Side-chain requirements at a helical surface of haloacid dehalogenase

An arginine, with its long aliphatic stem and hydrogen-bonding tip, projected from a helix of haloacid dehalogenase into the site occupied by a designed nanobody. All structures and changes in binding described here came from computation, and none was measured.

Target sequence: MQAIIFDCDGVLADTERDGHLPAFNCTFREVGLPLEWTVEEYAHLVHIGGGKERMATLFDGPLRGTRWDVDRTEQTALLADWHRRKTQHYVDLVASGALPGRPGIRRITEDAATSGCLLAVASTSAEVSVRTVLEHVVGNELASRFSIFAGDIVAAKKPAPDIYLHALKDLEVPASAALVIEDSGIGCQAAIAAGLRVVVTTSIFTGGDDFSGAATVLSSLGDPDLERAITQSSAAGLDWPDVVGFDDLARLFETDARLTGHVTAK

Starting nanobody: EVQLQESGGGLVQAGGSLRLSCAASGSTGIILLMGWYRQAPGKQREVVAVILLSGTPNYVDSVKGRFTISRDNAKNTVYLQMNSLKPEDTAVYYCNVFLVPPGGRSEWGKGTLVTVSS

Folding the sequences together gives this model.
């Protein structure tokens, strides 16, 4: 295993419900939009692979007949402004310390760095948002060792493989030597389409997603003293501890690969 | 439960000054945004000024250079210093805070009347 590529949202921290959603709603208040997204409404939007794309849906629904019912050129300008404001609210929220890292992320990244494994984040979120979460979760020193592939750096977003293919090209690592940690069905599909092995750690919005082709589906990586990992699904012949270590992940790349299977859709 | 305590409204002559304050108390969590909105008779409620958790202010054009918003994060309190007041500034002024527990929500003050006489 030469590299680990993390998704950010739902993988490094539980950012969708507790970071991005309130940052969007704060932006809507700030600019005077006559709406707020509920957690239930937002659960449907998280499957859209970008924040600007999520907000763009407002022009096809609640903003019709309002002063924001404007042409595409003006919509693009509004979306750019709203996304900038939302990004600042998200950064402020993360910097406040309200979003703890997910179980095992810091531990695994420390061990990966010590072992000479390359570390990366691949996300459609704004680069400053991703960097802020990463620095908060793993600390500034360890975060500086990551390659960050974030924002509008690819034309096609997840479930298209483009962000992961871009990451592999820049890292100069073959897909057969890299692991992806994902939380979502669209992220899992993107990684599989790029030829990558995938370990899924489900988040608040993604427990019911289709994870076909993943090596395993876990509740988290686990911590020794707090939350333990629960194996939700796993390929045949794979056993996962309730605290997943770097060596457990590395075993996916060692020894008899003929025994390494994939999770099938249920 | 969150409570908002507004103060500082009243009657003032044109060219005068007032300072509004609003203290948030109770289970506030993170207050991501604090602000002042106003509603003149027969008009819709409009934003006056907002201030981010970082302290970055934003103003509607009609009050730029006359009004100053500030916040004290240790006291969960927002202030609006209103200078060079005009009769057009006459309105009920509402405190607003945007709170983060999950999903985020707004809480509104009851409003404080500002009357600017010519």
């Amino acid at each position: 295993m030469q590299a680990i590529i993390f998704d950010c949202d739902g993988v490094l921290a539980d950012t969708e419900r507790d970071g991005h959603l309130p940052a969007f709603n704060c932006t809507f208040r700030e600019v005077g939009l006559p709406l707020e997204w509920t957690v239930e409404e937002y659960a449907h939007l998280v499957h859209i692979g970008g924040g600007k794309e999520r907000m763009a849906t407002l022009f096809d629904g609640p903003l019709r007949g309002t002063r924001w019912d404007v042409d595409r050129t003006e919509q693009t300008a509004l979306l750019a402004d709203w996304h900038r404001r939302k990004t600042q609210h998200y950064v402020d929220l993360v910097a406040s310390g309200a979003l703890p890292g997910r179980p095992g992320i810091r531990r695994i990244t420390e061990d990966a760095a010590t072992s000479g494994c390359l570390l990366a984040v691949a996300s459609t979120s704004a680069e400053v948002s991703v960097r802020t979460v990463l620095e908060h979760v793993v600390g500034n020193e360890l975060a500086s060792r990551f390659s960050i592939f974030a924002g509008d750096i690819v034309a096609a977003k997840k479930p298209a493989p483009d962000i992961y293919l871009h990451a592999l090209k820049d890292l100069e690592v073959p897909a057969s030597a890299a692991l992806v940690i994902e939380d979502s069905g669209i992220g899992c599909q993107a990684a599989i389409a790029a030829g990558l092995r995938v370990v899924v750690t489900t988040s608040i919005f993604t427990g019911g997603d289709d994870f076909s082709g993943a090596a395993t589906v876990l509740s988290s990586l686990g911590d020794p003293d707090l939350e333990r990992a629960i194996t939700q699904s796993s390929a045949a012949g794979l056993d996962w501890p309730d605290v997943v270590g770097f060596d457990d992940l590395a075993r996916l790349f060692e020894t008899d690969a003929r025994l390494t299977g994939h999770v099938t859709a249920k | 439960e969150v409570q908002l305590q507004e103060s500082g409204g009243g009657l003032v002559q044109a060219g005068g000054s007032l300072r509004l304050s609003c203290a948030a108390s109770g289970s506030t969590g993170i207050i991501l945004l604090m602000g002042w909105y106003r509603q003149a008779p027969g008009k819709q409620r409009e934003v006056v000024a907002v201030i981010l958790l970082s302290g970055t202010p934003n103003y509607v054009d009609s009050v730029k250079g006359r009004f100053t918003i500030s916040r004290d994060n240790a006291k969960n309190t927002v202030y609006l210093q209103m200078n060079s007041l005009k009769p057009e500034d006459t309105a009920v002024y509402y405190c607003n805070v945007f709170l983060v527990p999950p999903g985020g929500r707004s809480e509104w003050g009851k409003g404080t009347l500002v009357t600017v006489s010519s």

Numbering runs sequentially along each chain rather than by an antibody scheme, and all substitutions were in the nanobody. Its Tyr37, Ser106 and Trp108 initially gathered around that arginine, the target's Arg29, while its CDR1 and CDR2 loops reached a second helix. The starting design was the first lead.

1. The candidate carrying Val50Glu, Phe98Ile, Pro102Tyr and Gly104Trp was expected to bind less tightly than the current lead. It could not be placed reliably on the target. Val50 in CDR2 had rested against the target's Glu30, so a glutamate may have brought like charges together, although the three CDR3 substitutions could also have contributed.

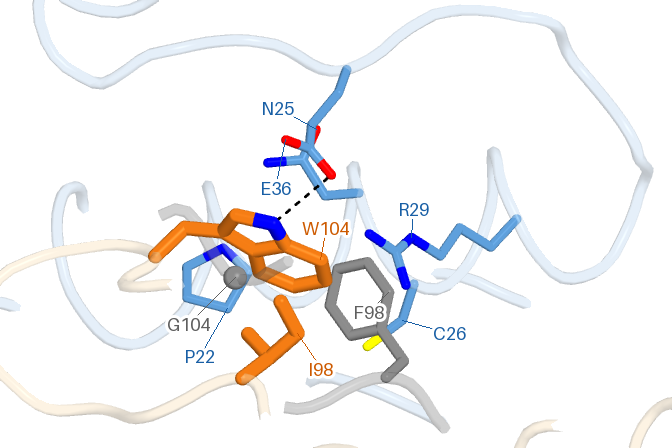
Gly104Trp and Phe98Ile near the target's Pro22, Asn25 and Cys26, with old side chains in gray, new ones in orange and target residues in blue. Each close-up shows one of several predicted models, with close polar atoms joined by dashes; the text goes by what most predictions agree on, which may be fewer bonds.

2. Under Leu52Phe, Leu53Phe, Gly104Arg and Ser106Gly, predicted binding was worse. The two CDR2 leucines had met the target's His89 and Asp92, and Ser106 had hydrogen-bonded to its Arg29. Crowding by the rings or loss of the hydroxyl might have been responsible, but the new contacts were uncertain.

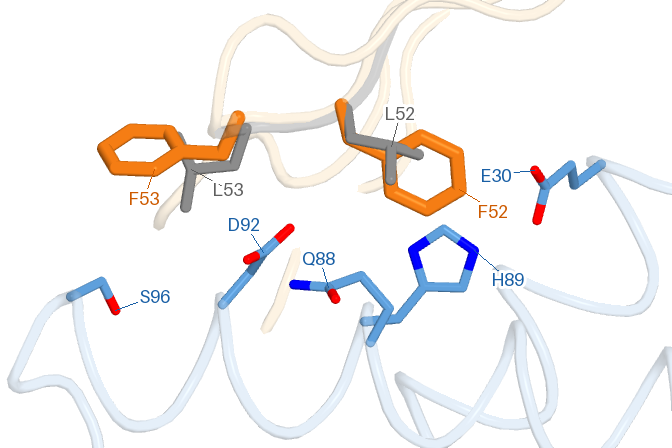
Leu52Phe and Leu53Phe overlaid on the earlier pose, beside the target's His89 and Asp92.

3. For Leu33Ile, the computed change in binding was a decrease. Leu33 in CDR1 had fitted against the target's Cys26 and Glu30, whereas the variant had no dependable binding mode. Isoleucine is equally large but branches nearer the backbone, suggesting that shape mattered here.

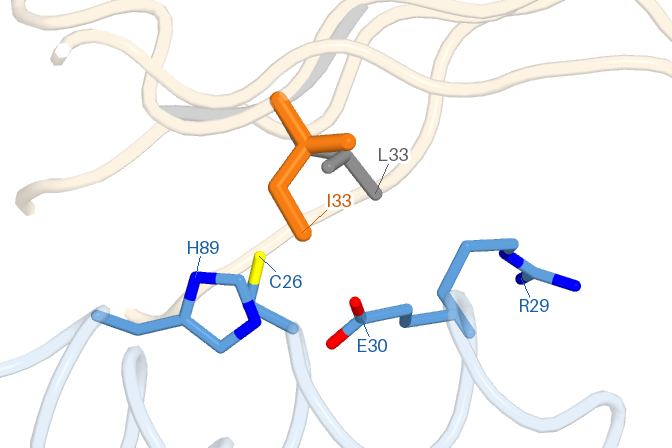
Leu33Ile overlaid on the earlier pose, with the target's Cys26, Arg29 and Glu30.

4. The Asn96Arg and Phe98Ile candidate was predicted to hold the target less tightly, and its position was unresolved. In CDR3, Asn96 had grazed the target's Arg29, where a second arginine could have been repelled. Phe98 had covered the target's Pro22, Asn25 and Cys26, so altered packing was another possibility.

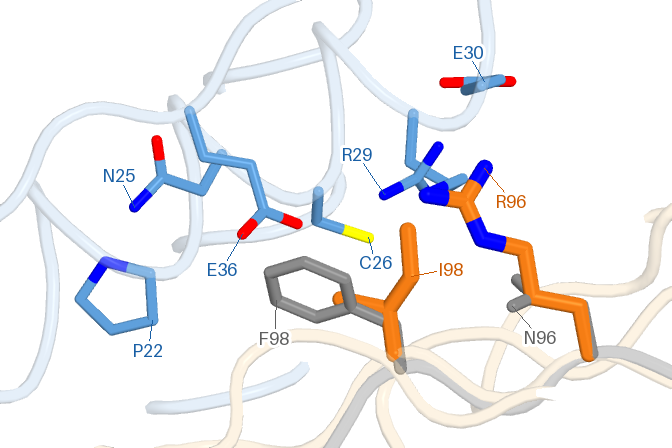
Phe98Ile and Asn96Arg overlaid on the earlier pose, near the target's Asn25, Cys26 and Arg29.

5. With Leu52Phe and Pro102Glu, modelled binding worsened. Pro102 in CDR3 had lain against the target's Arg17, which might seem a natural partner for glutamate, but no credible complex emerged to show a salt bridge. Its effect could not be separated from that of enlarging Leu52 beside the target's His89.

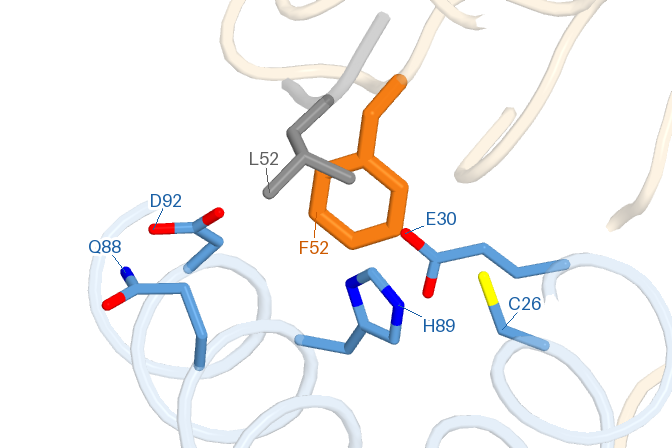
Leu52Phe near the target's Gln88, His89 and Asp92.

6. For Leu32Tyr, Asn96Gln, Phe98Arg and Gly103Asn together, predicted affinity fell. Leu32 in CDR1 had bridged the two helices through the target's Cys26, His89 and Leu93. Larger, more polar residues there and in place of Phe98 may have disturbed hydrophobic packing, though the model was too uncertain to tell.

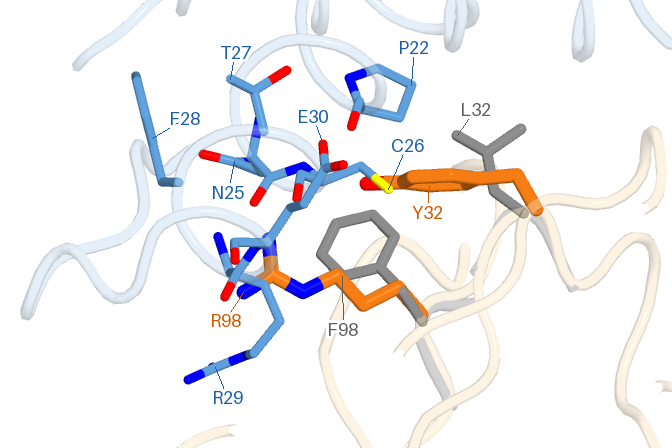
Phe98Arg and Leu32Tyr overlaid on the earlier pose, along the target's Pro22, Asn25, Cys26 and Arg29.

7. The Phe98Ser candidate was expected to bind about as well as the current lead. Serine only brushed the target's Cys26 and Arg29, and the nanobody lost its Gly103 hydrogen bond and Trp108 packing. Meanwhile its Ile30 and Val47 reached the target's Ala98 and Gly32, and its Asn58 hydrogen-bonded to the target's Glu30. These gains perhaps offset the losses, but the substitution was not retained.

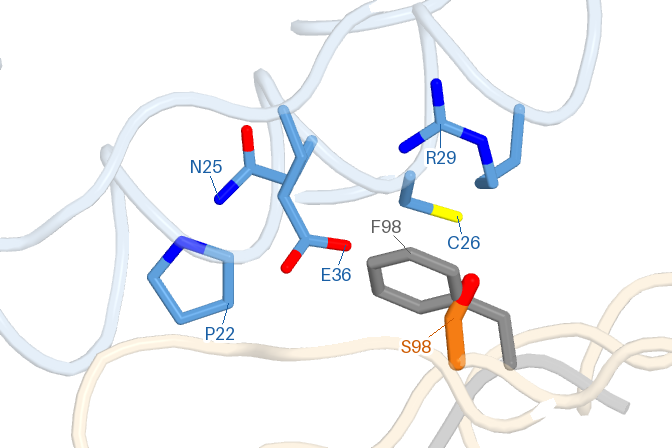
Phe98Ser opposite the target's Pro22, Asn25, Cys26 and Arg29.

8. Under Leu32Pro, Leu53Arg, Val100Gly and Ser106Gly, computed binding was poorer, with no trustworthy placement. Leu32 and Val100 had both packed against the target's Leu93. Shrinking them plausibly uncovered this hydrophobic patch, while the Ser106 hydroxyl was also lost. Any attraction between the new arginine and the target's Asp92 was apparently insufficient.

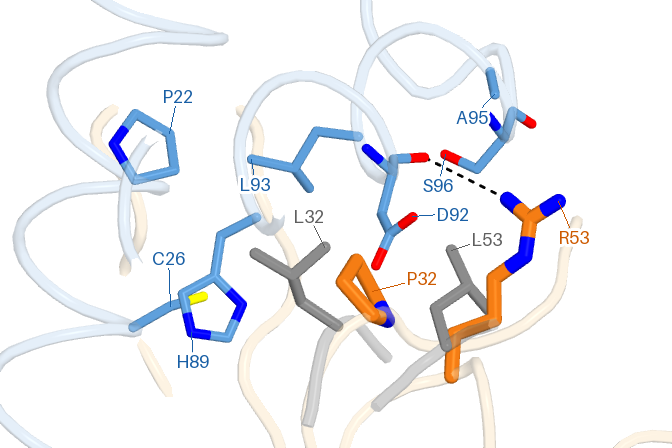
Leu32Pro and Leu53Arg near the target's His89, Asp92 and Leu93.

9. The predicted effect of Ser106Phe was a loss of affinity. The CDR3 serine had hydrogen-bonded to the target's Arg29, and phenylalanine offered bulk without a hydroxyl. Although the new geometry was uncertain, the result suggested that a small polar residue suited this position.

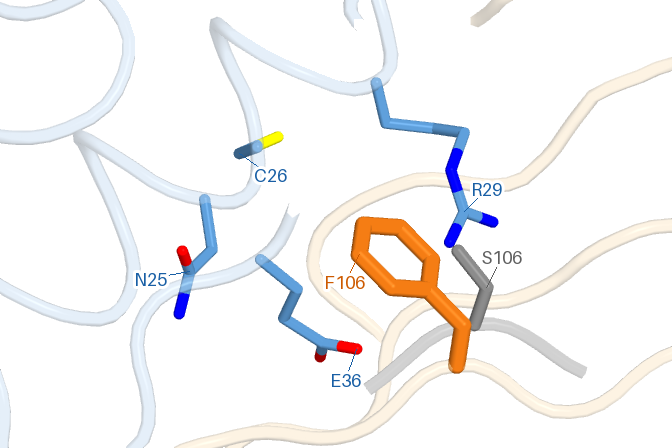
Ser106Phe beside the target's Asn25 and Arg29.

10. The Leu33Ile and Ser54Asp candidate was expected to bind more weakly, and again could not be positioned. Ser54 in CDR2 had just reached the target's Asp92, where another carboxylate might be repelled. Leu33Ile had already been unfavorable alone, however, so the aspartate's role remained unknown.

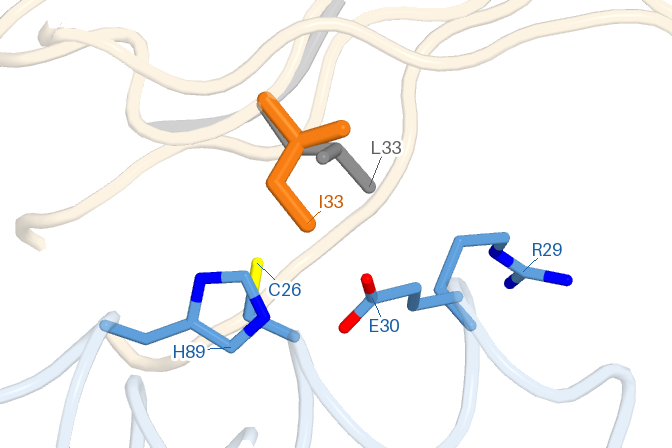
Leu33Ile overlaid on the earlier pose, near the target's Cys26, Glu30 and His89.

11. With Ile30Val and Pro102Gly, predicted binding improved, and this candidate became the current lead. In CDR1, Val30 settled against the target's Ser96 and Ala98, which isoleucine had only skimmed, while Gly102 gave up close packing on the target's Arg17. The nanobody's Leu32 also reached the target's Asp92, and its Asn58 hydrogen-bonded to the target's Glu30. A shorter side chain or a more flexible loop may have allowed closer seating.

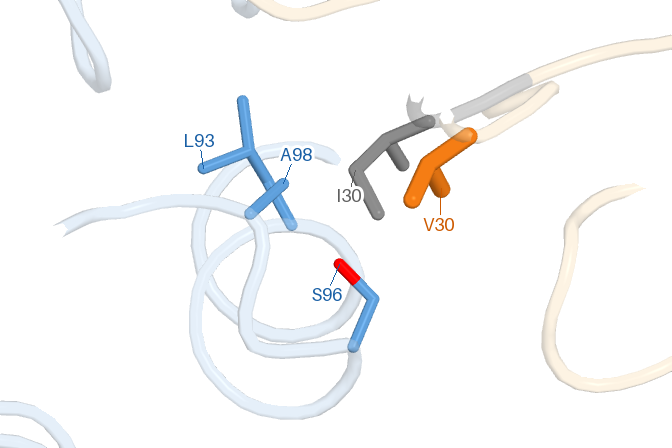
Ile30Val beside the target's Leu93, Ser96 and Ala98.

12. For Leu52Arg, Phe98Tyr, Gly102Arg and Gly104Ile, the computed change was a large drop in binding. No reliable arrangement was found. Leu52 had packed on the target's Gln88 and His89, and the two glycines had lain close to its Pro22. Every substitution added bulk, and Arg102 may also have been repelled by the target's Arg17.

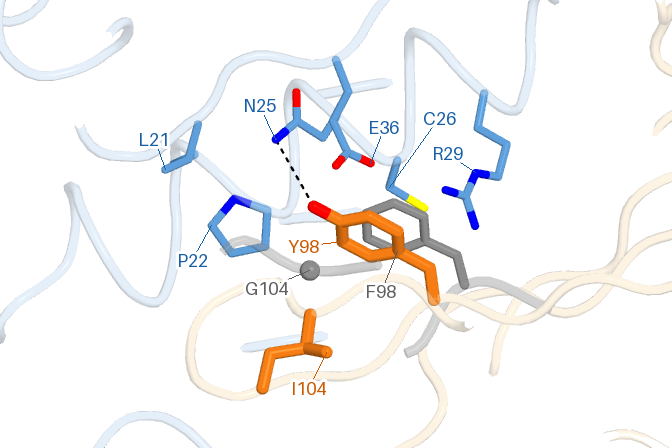
Phe98Tyr and Gly104Ile near the target's Pro22, Asn25 and Cys26.

13. The Gly103Ser candidate was predicted to bind more tightly and became the current lead. This CDR3 position kept its backbone hydrogen bond to the target's Asn25 and gained packing against its Leu21. The small side chain seemingly filled spare room without displacing the loop.

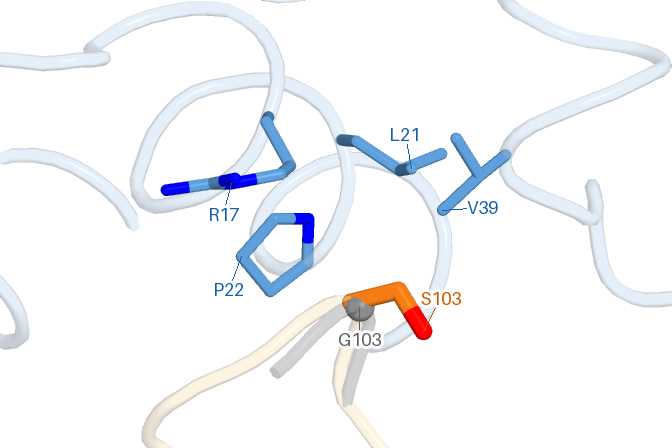
Gly103Ser near the target's Arg17, Leu21 and Pro22.

14. Under Gly102Tyr, modelled binding was essentially unaffected, and glycine was kept. Like glycine, tyrosine made only glancing contact with the target's Arg17, Asp18 and Pro22. The position probably lay at the open rim of the interface, where a ring could be accommodated without benefit.

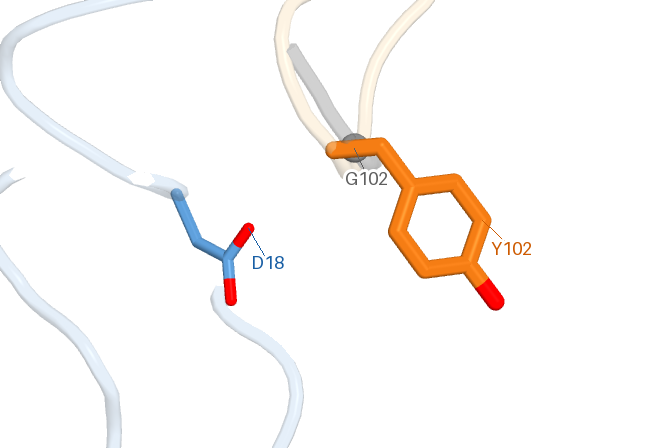
Gly102Tyr with the target's Asp18.

15. For Val30Ser and Gly104Phe, predicted affinity fell sharply, and the complex became ill-defined. Serine removed the hydrophobic side chain that had met the target's Ser96 and Ala98, while phenylalanine may have crowded its Pro22. Every enlargement of Gly104 had accompanied a predicted loss, but none was tested alone.

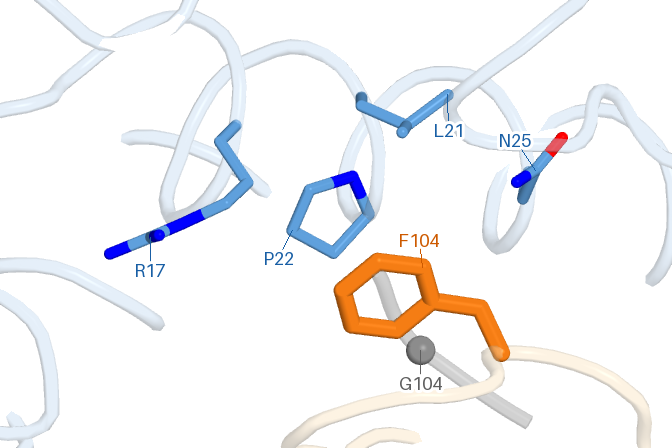
Gly104Phe near the target's Leu21, Pro22 and Asn25.

16. The candidate carrying Val50Ala, Leu52Ala, Pro57Ala and Arg105Lys was expected to bind more tightly and became the current lead. Ala50 and Ala52 made lighter contact than their predecessors with the target's Glu30 and His89, and positions 57 and 105 still had no lasting target contact. However, the nanobody's Leu53 packed on the target's Asp92, and Ser54 hydrogen-bonded to that aspartate through both backbone and side chain. Trimming CDR2 may have let it approach more closely, although no single substitution could be credited.

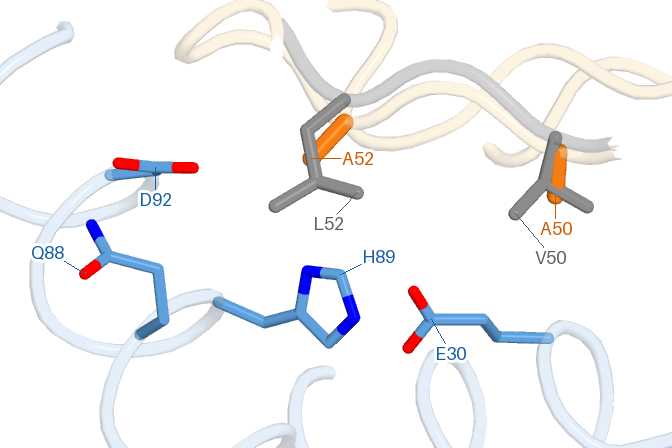
Leu52Ala and Val50Ala opposite the target's Glu30, His89 and Asp92.

17. With Phe98Leu, computed binding was far worse, and phenylalanine was kept. Leucine still met the target's Asn25 and Cys26 but no longer packed on its Pro22 or Arg29. The nanobody's Asn58 gained some packing, while Val30 lost the target's Ala98, and both the Leu32 contact and the Ser54 backbone bond with the target's Asp92 disappeared. Since serine had been tolerated in an earlier lead, the ring may have mattered chiefly in supporting this later arrangement.

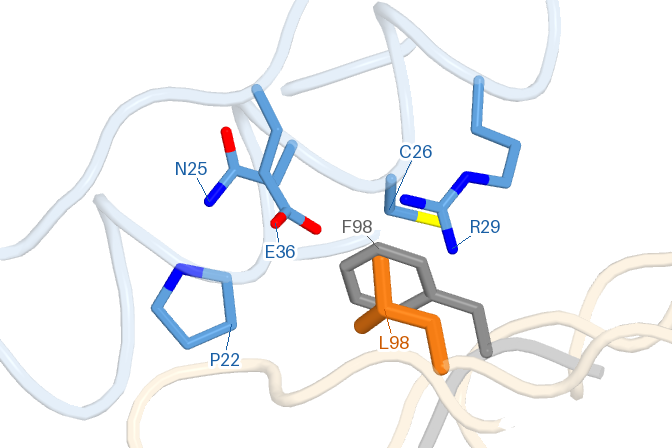
Phe98Leu opposite the target's Pro22, Asn25, Cys26 and Arg29.

The best design overall was candidate 16, which combined Ile30Val, Val50Ala, Leu52Ala, Pro57Ala, Pro102Gly, Gly103Ser and Arg105Lys. It was predicted to bind far better than the starting nanobody, through a confidently modelled interface.

Final nanobody: EVQLQESGGGLVQAGGSLRLSCAASGSTGVILLMGWYRQAPGKQREVVAAIALSGTANYVDSVKGRFTISRDNAKNTVYLQMNSLKPEDTAVYYCNVFLVPGSGKSEWGKGTLVTVSS

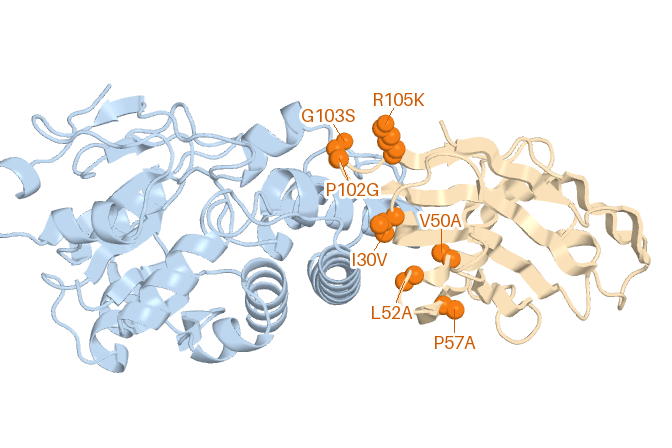
The final complex, with the target in pale blue, the nanobody in pale orange and the substituted side chains as orange spheres.

For this target, the predictions favored a hydrophobic center bordered by hydrogen bonds. The nanobody's Leu32, Leu33, Phe98 and Val100 covered the target's Pro22, Cys26 and Leu93, with Val30 against its Ser96 and Ala98. The target's Arg29 received hydrogen bonds from Tyr37, Asn96 and Ser106 and packing from Trp108. Small polar side chains served the edges: Ser103 at the target's Leu21 and Asn25, Ser54 at its Asp92, and Asn58 at its Glu30 and Arg85. Position 102 accepted glycine or tyrosine, while alanines at 50 and 52 and glycine at 104 were favored on the weaker evidence of combined substitutions. The predictions argued most directly against isoleucine at 33, phenylalanine at 106 and, in the final design, leucine at 98.